# Minibinder mutants against FabZ

The target is 3-hydroxyacyl-[acyl-carrier-protein] dehydratase FabZ, from Alphaproteobacteria.

Target sequence: MNEINLDYNQILNLIPHRLPFLLIDKVENLIPDKSAIGIKSVTATEPHFAGHFPNYPVMPGVLIVEAMAQTAGCLVSYTEGYGTKKSSDGKLVYFASIDSAKFRKPVRPGEILNLHIEKLRGRGSLWKFSGYAKVNNQTVAECVFSAMIVDAGK

Starting minibinder: RPSYEDRRVSHFFNLVRILVKAGDADLDEAAPFVAGLKRYMERNASLMTPEAWRSFDEAARAVREAEAQ

Backbone model:
Amino acid sequence: MNEINLDYNQILNLIPHRLPFLLIDKVENLIPDKSAIGIKSVTATEPHFAGHFPNYPVMPGVLIVEAMAQTAGCLVSYTEGYGTKKSSDGKLVYFASIDSAKFRKPVRPGEILNLHIEKLRGRGSLWKFSGYAKVNNQTVAECVFSAMIVDAGK
Amino acid sequence: RPSYEDRRVSHFFNLVRILVKAGDADLDEAAPFVAGLKRYMERNASLMTPEAWRSFDEAARAVREAEAQ
């Protein structure tokens, strides 16, 4: 199977997130309706490290899970052709539920997160995912969650 | 209509609440994250709705309750 890779500009067309809330840099090895790997370079200049343990900077687990969800959003949008049309202000991407989450190792500036996302089930606007984040091929976090993509609409 | 910024902070507060309920005890750093979002809301107060501030209160409460266990 030929690998599908998405650069930053393609991500901007697939999900509504923008800086400073957009976390992922690219997506690799996307298999439609199945899986994708989000890539996030963790840097010391990110706003969420300011004041967060001044002598021990750590990426919050909340943001690791958010980055997993943004990767999943790219998978959903790419699979359904969603990002190929103009959308000015009409779509919401939000967590519906989290079945489990485990944070095994801290993530620090200078590390690169590989956010592995696999579809467990779902169709249309509601999907359930299994996610795990790796740094240097070691799992640092795991999460099973559902996310909903809906029209914000008027 | 809520601003983009309002919808984003409300999203993160909801995520915090969901994670506190579902995640294991290793949801560390949630309190500093919530405090950071509160400071962002203060700097952008004209963009925030009362609902976003209620979401902050709920997330902060959920974190405090989880830390007490």

Every structure and binding outcome here is a computer prediction, not a measurement.

## 1. R7M

R7, in the binder's first helix, has no steady contact with FabZ. True or false: R7M is predicted to bind about as well as the parent, meaning the best design so far?

False; it is predicted to bind worse and is dropped. M7 finds no lasting partner either, but binder I18 loses contact with target F95 and S97, so the cost may be indirect.

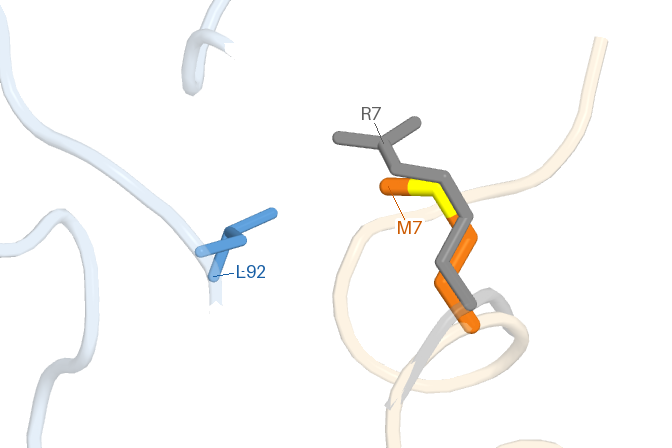
R7M near target L92, with the old side chain in gray, the new one in orange and the target in blue. Each close-up shows one of several predicted models, with close polar atoms joined by dashes; the discussion ignores those that don't recur across predictions.

## 2. F33W

F33, in the binder's second helix, rests against target P60, V62 and L63. Is F33W predicted to bind more strongly than the parent, or more weakly?

More weakly, so F33 stays. The mutant cannot be placed reliably on FabZ. Tryptophan's double ring may be too bulky for this nonpolar patch.

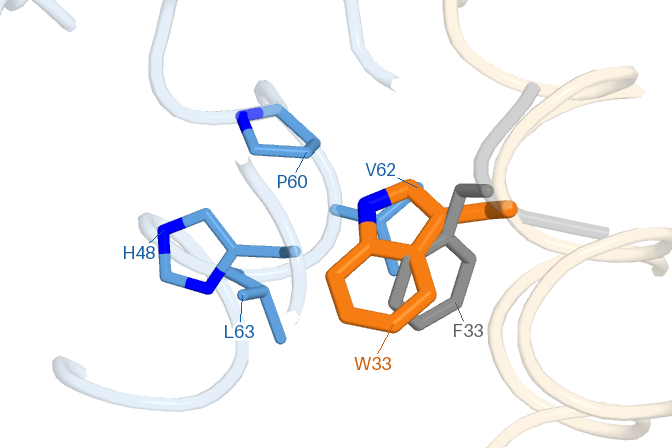
F33W with target H48, P60, V62 and L63.

## 3. F33H

What is the verdict on F33H, which replaces the same phenyl ring on target P60, V62 and L63 with an imidazole?

Unfavorable, with far weaker predicted binding, and the parent stands. No trustworthy complex emerges. Histidine is aromatic but smaller and more polar, probably a poor match for these hydrocarbon side chains.

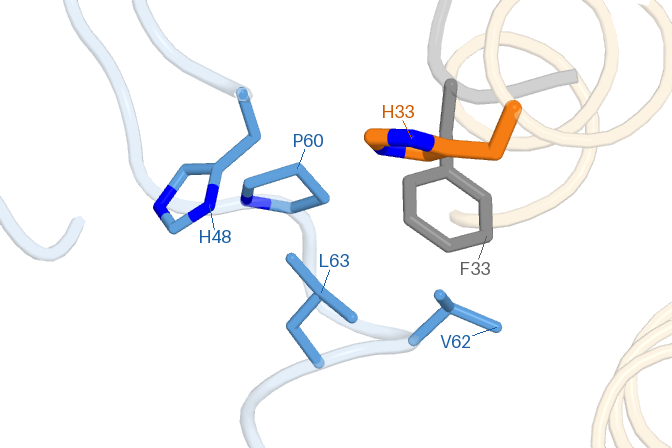
F33H with target H48, P60, V62 and L63.

## 4. Y4E+L15E+Y40F

Binder Y4 hydrogen-bonds to the backbone of target R18 and, like binder Y40, lies against target F21. Binder L15 meets target V62, E66 and F95. Is it true that Y4E+L15E+Y40F leaves modelled binding about the same?

No; modelled binding is far worse, with no dependable structure, and the mutant is discarded. L15E would put a negative charge among nonpolar groups and beside target E66. That is a plausible cause, though the tyrosine replacements may contribute.

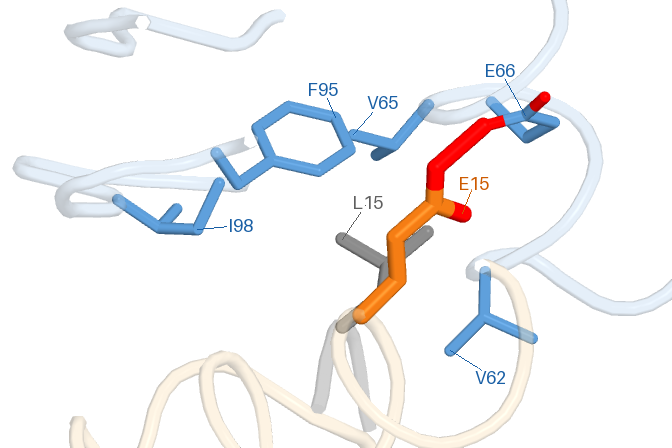
L15E with target V62, V65, E66, F95 and I98.

## 5. P32N

P32, in the binder's second helix, leans on target H52. Should P32N be expected to make a stronger binder or a weaker one?

A far stronger one, by prediction, and it becomes the parent. N32 keeps the contact with target H52 and adds a hydrogen bond to it. Removing proline may also steady the helix, since proline lacks the backbone NH used in helical hydrogen bonds.

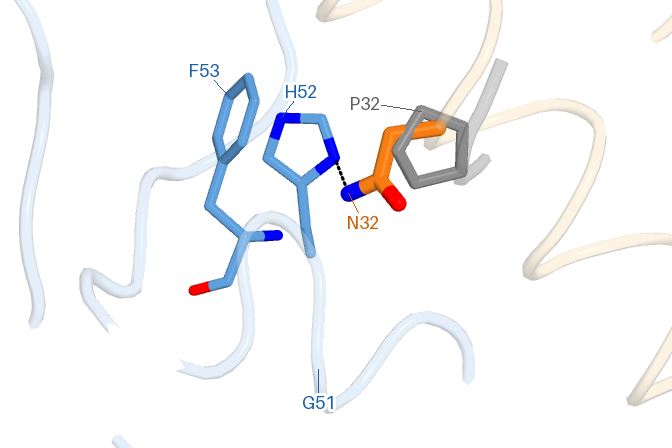
P32N with target G51, H52 and F53.

## 6. E5D+Y40M

Binder E5, in the first helix, has no regular partner on FabZ, while Y40, in the second, touches target F21. How does E5D+Y40M fare?

Predicted binding falls sharply, and neither mutation is kept. M40 still reaches target F21, but binder Y4 loses its hydrogen bond to the target's R18 backbone, and binder R8 its salt bridge to target E66. Either aspartate's low helix propensity or the missing aromatic ring could shift the first helix.

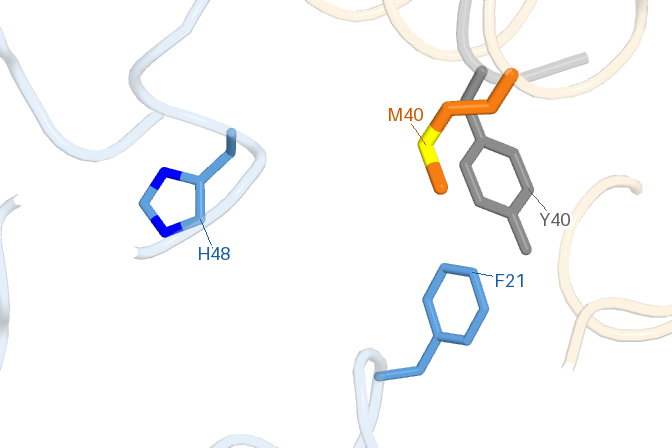
Y40M with target F21 and H48.

## 7. L15F

L15 projects from the binder's first helix onto target V62, E66 and F95. True or false: L15F and the parent have similar computed affinity?

False; the mutant's computed affinity is far lower, so L15 stays. Its position on FabZ is uncertain. Both residues are hydrophobic, which suggests a problem of shape, with a rigid ring crowding a space that suits leucine.

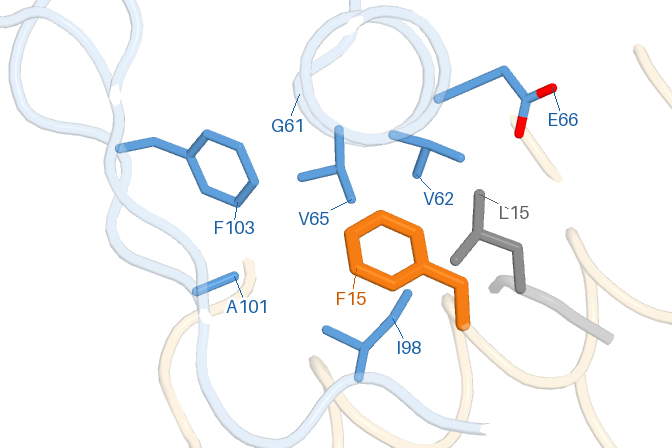
L15F with target residues including V62, V65, E66, I98 and F103.

## 8. F33V

In the current parent, binder F33 touches target F49, P60, V62 and L63. Does F33V strengthen or weaken predicted binding?

It greatly weakens predicted binding and is set aside. Of those partners, V33 retains only P60. Binder E29 gains contact with target V58, while binder A22 loses target I98. Valine is probably too short to span the patch.

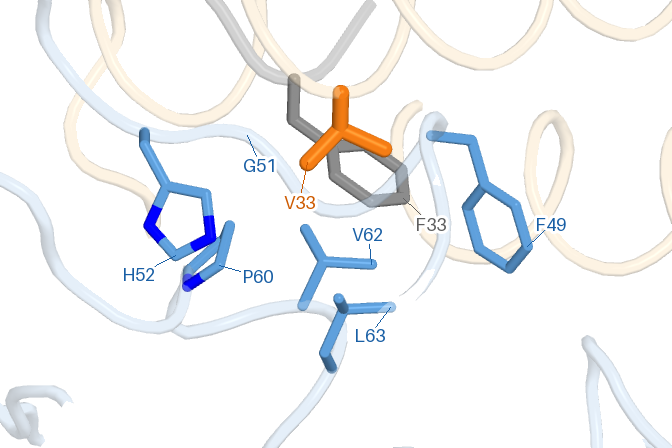
F33V with target residues including F49, P60, V62 and L63.

## 9. I18L

I18, in the binder's first helix, lies along a target strand at F95, A96, S97 and I98. What is the verdict on I18L?

Favorable: predicted binding improves, and this is the new parent. L18 covers target F95, S97 and I98. Binder L19 gains target V65, although binder D24 loses target A101. Leucine branches farther from the backbone than isoleucine, which may suit the helix and let it settle against the strand.

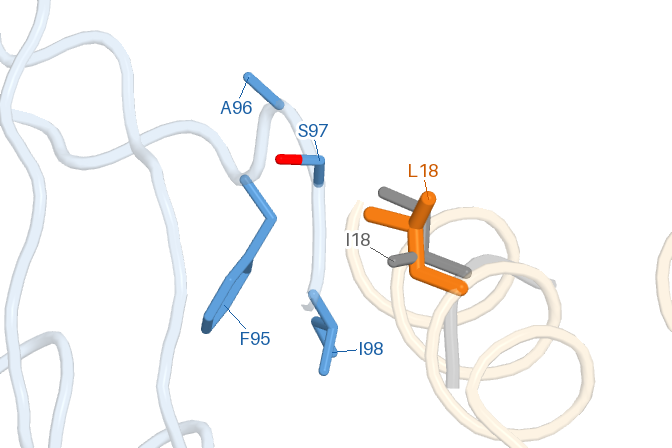
I18L with target F95, A96, S97 and I98.

## 10. L15S+L18P+R39K

Binder L15 contacts target V62, E66 and F95, and binder L18 contacts target F95, S97 and I98. Binder R39 only grazes target G51 and H52. Is it true that L15S+L18P+R39K matches the parent in modelled binding?

No; it is modelled to bind far worse, lacks a reliable placement and is dropped. Serine gives up hydrophobic bulk and proline tends to break helices. Both seem likelier causes than the conservative R39K, though none is tested alone.

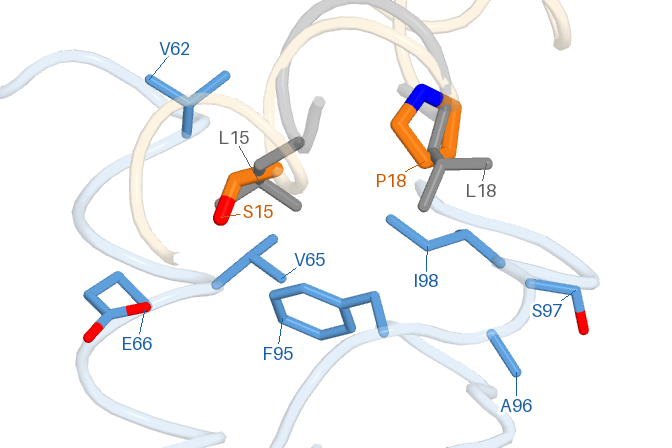
L15S+L18P with target residues including V62, E66, F95, S97 and I98.

## 11. D24G+N32D+S55E

D24, in a binder loop, touches target K102, and binder N32 now rests on target F53. S55, in the binder's third helix, has no steady contact. Is D24G+N32D+S55E a stronger or a weaker predicted binder?

Neither; predicted binding is about equal, and the parent stays. G24 brushes target A101 and F103, and D32 only skims target F53. The original contacts may matter little, or opposing effects may cancel.

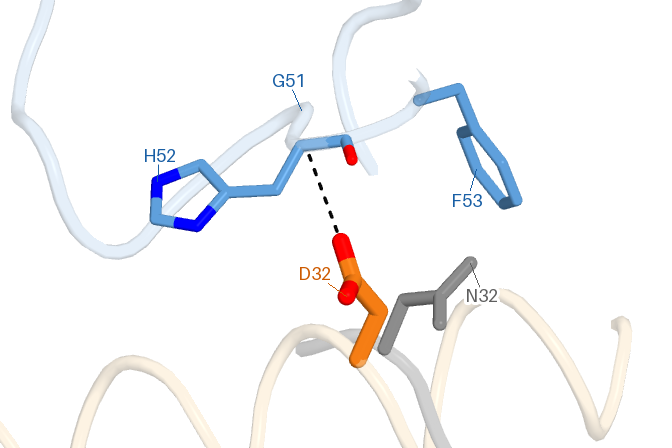
N32D with target G51, H52 and F53.

## 12. S10R

S10, in the binder's first helix, makes no lasting contact with FabZ. How does S10R fare?

Predicted binding is essentially unchanged, and the parent is retained. R10 has no steady partner either, though binder D24 picks up target A101. The long, charged side chain is probably tolerated because it sits outside the interface.

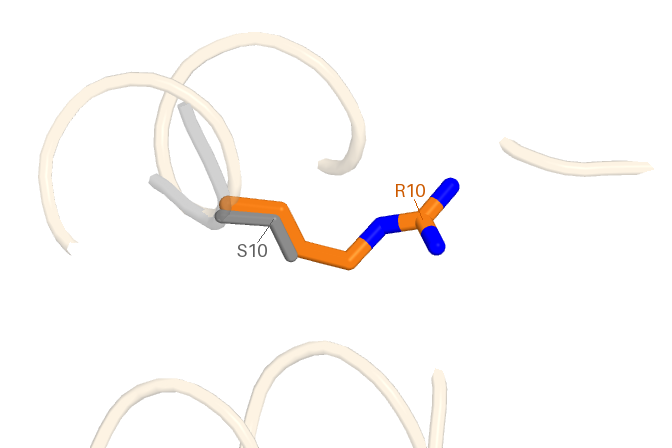
S10R, with no target residue close enough to be drawn.

## 13. A22Y+E29H+F33Q

Binder A22 touches target I98. Binder E29 lies against target F53 and P60 and hydrogen-bonds to the target's G61 backbone, while binder F33 covers target P60, V62 and L63. True or false: A22Y+E29H+F33Q preserves predicted affinity?

False; predicted affinity drops steeply, no credible complex results, and the mutant is discarded. Polar glutamine at 33 is a reasonable suspect given the single mutants there, but crowding at 22 or a lost hydrogen bond at 29 could also matter.

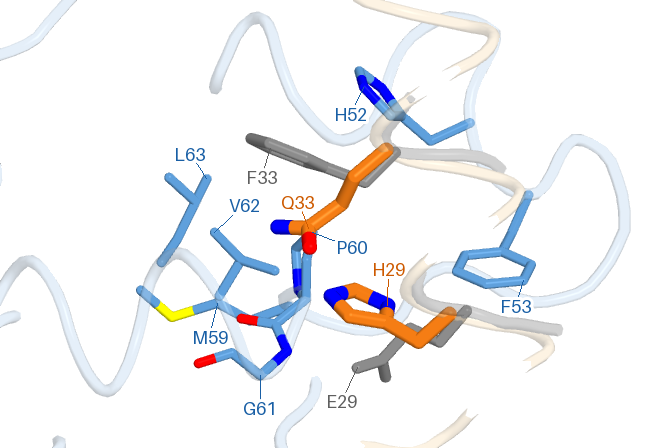
E29H+F33Q laid onto the parent's pose, with target residues including F53, P60, G61, V62 and L63.

## 14. R8Y+L18I+R39L

Binder R8 touches target F21 and forms a salt bridge with target E66. Binder L18 sits on target F95, S97 and I98, and binder R39 brushes target G51 and H52. Is R8Y+L18I+R39L expected to bind more tightly or more loosely?

More loosely, by prediction, so it is not kept. Y8 meets target H17 and F21 but cannot form the salt bridge, and L39 has no steady contact. I18 keeps the strand partners, while binder L19 loses target V65. Undoing the helpful I18L probably explains some of the decline, and the missing charge pair may add to it.

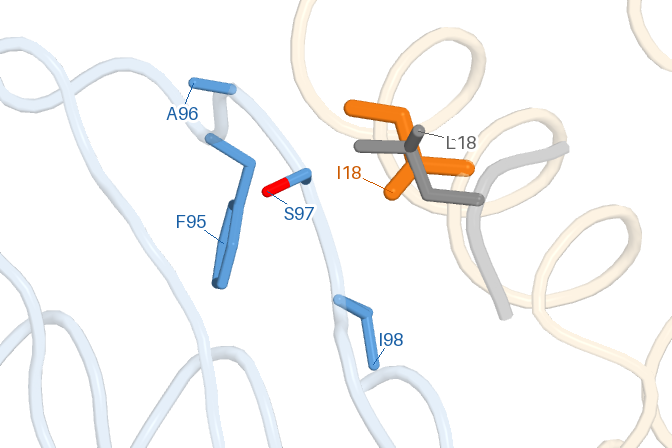
L18I with target F95, A96, S97 and I98.

## 15. F12L+D24G

F12, in the binder's first helix, presses against target F21, L63 and E66, and binder loop residue D24 touches target K102. What is the verdict on F12L+D24G?

Favorable, with stronger modelled binding, and both mutations enter the parent. L12 keeps target F21 and E66, while G24 lightly touches target A101 and F103. Binder R8 gains a hydrogen bond to target H17, and binder Y40 reaches target F49. The smaller leucine may let its neighbors approach more closely. D24G also appeared in a neutral mutant, which hints at F12L as the cause, but neither is isolated.

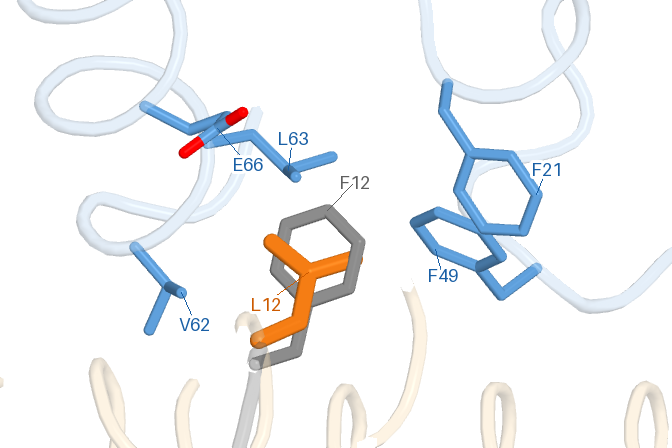
F12L with target F21, F49, V62, L63 and E66.

## 16. S10R

Binder S10 still has no regular partner on FabZ. Is it true that S10R and this newer parent are predicted to bind about equally?

Yes, and the parent is unchanged. R10 forms no steady contact. Binder N32 gains target H52 while binder Y40 loses target F49, shifts that seem to have little net effect.

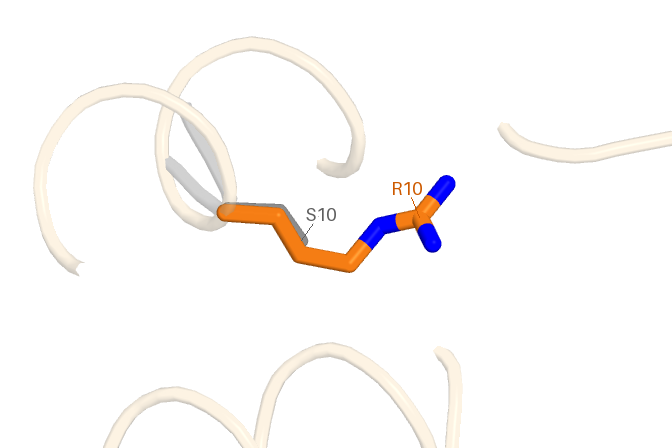
S10R, with no target residue near enough to show.

## 17. E5A+V9L+F33Y

Binder E5 and V9 only graze target F21, whereas binder F33 covers target F49, P60, V62 and L63. Does E5A+V9L+F33Y raise or lower computed affinity?

It lowers computed affinity greatly and is dropped. A5 now rests on target F21, which L9 merely brushes. Y33 keeps target P60, V62 and L63, and binder N32 gains target H52, but binder positions 33, 37 and 40 all lose target F49. Tyrosine's hydroxyl may fit poorly in this nonpolar site, although the other mutations cannot be excluded.

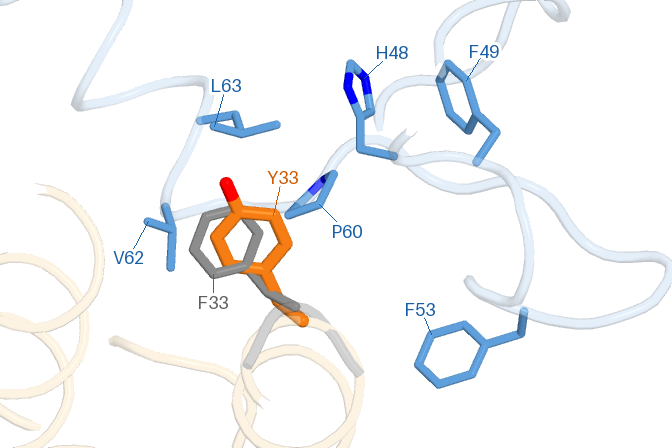
F33Y with target H48, F49, F53, P60, V62 and L63.

## 18. S10R+E29D+A30L

E29, in the binder's second helix, hydrogen-bonds to the backbone of target G61. Binder S10 and A30 have no steady contacts. How does S10R+E29D+A30L fare?

Predicted binding improves, and all three mutations are kept. D29 retains the bond to target G61, lies against target P60, and hydrogen-bonds to target H52 through both its side chain and its backbone. L30 skims target V62, and R10 stays unpartnered. Binder A25 gains target F103, while binder L19 loses target V65, and binder F33 and L37 lose target F49.

S10R alone was neutral, so the gain probably comes from E29D, A30L or both. The shorter aspartate may hold its carboxylate at a better distance from the target's H52 loop.

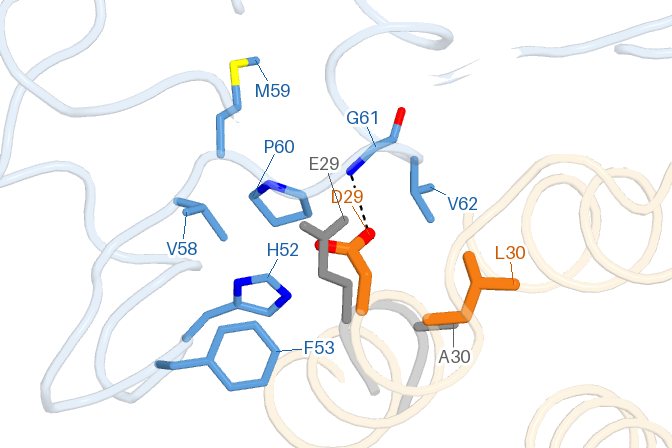
E29D+A30L with target residues including H52, P60, G61 and V62.

## What does FabZ want from a binder?

The best design overall is mutant 18, which carries S10R+F12L+I18L+D24G+E29D+A30L+P32N and is predicted to bind far better than the start.

Its sequence: RPSYEDRRVRHLFNLVRLLVKAGGADLDDLANFVAGLKRYMERNASLMTPEAWRSFDEAARAVREAEAQ

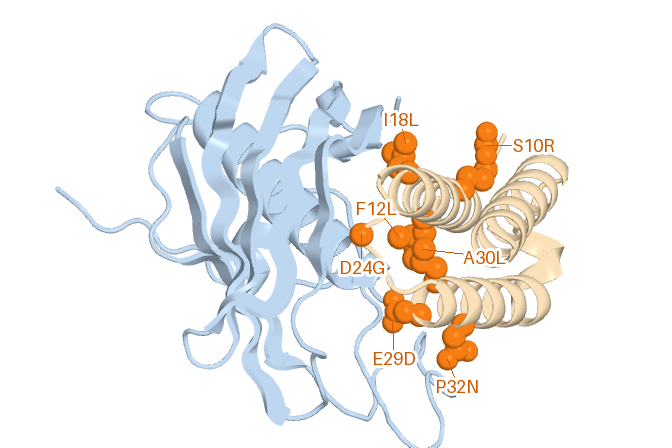
The whole final complex, with FabZ in pale blue, the binder in pale orange and side chains that differ from the start as orange spheres.

The predictions favor a hydrophobic center with closely fitted shapes. Binder L15, L18 and L19 together cover target V62, V65 and the strand from F95 to I98, while binder F33 sits on target P60, V62 and L63. Leucine is preferred to phenylalanine at 15 and to isoleucine at 18. It also suits position 12, though that evidence comes from a double mutant.

Around this center, they favor polar side chains with specific partners. Binder D29 and N32 engage the target's G51 to F53 loop, with the clearest evidence for asparagine over proline at 32. Binder R8 and H11 bond to target E66, and binder Y4 and Y40 lay aromatic rings against target F21. Position 10 accepts serine or arginine.

The predictions argue against proline in the contacting helices and against larger, smaller or more polar replacements for binder F33. Less certainly, since these mutations came in groups, they also disfavor a polar or charged residue at 15 and the loss of binder Y4, R8 or Y40.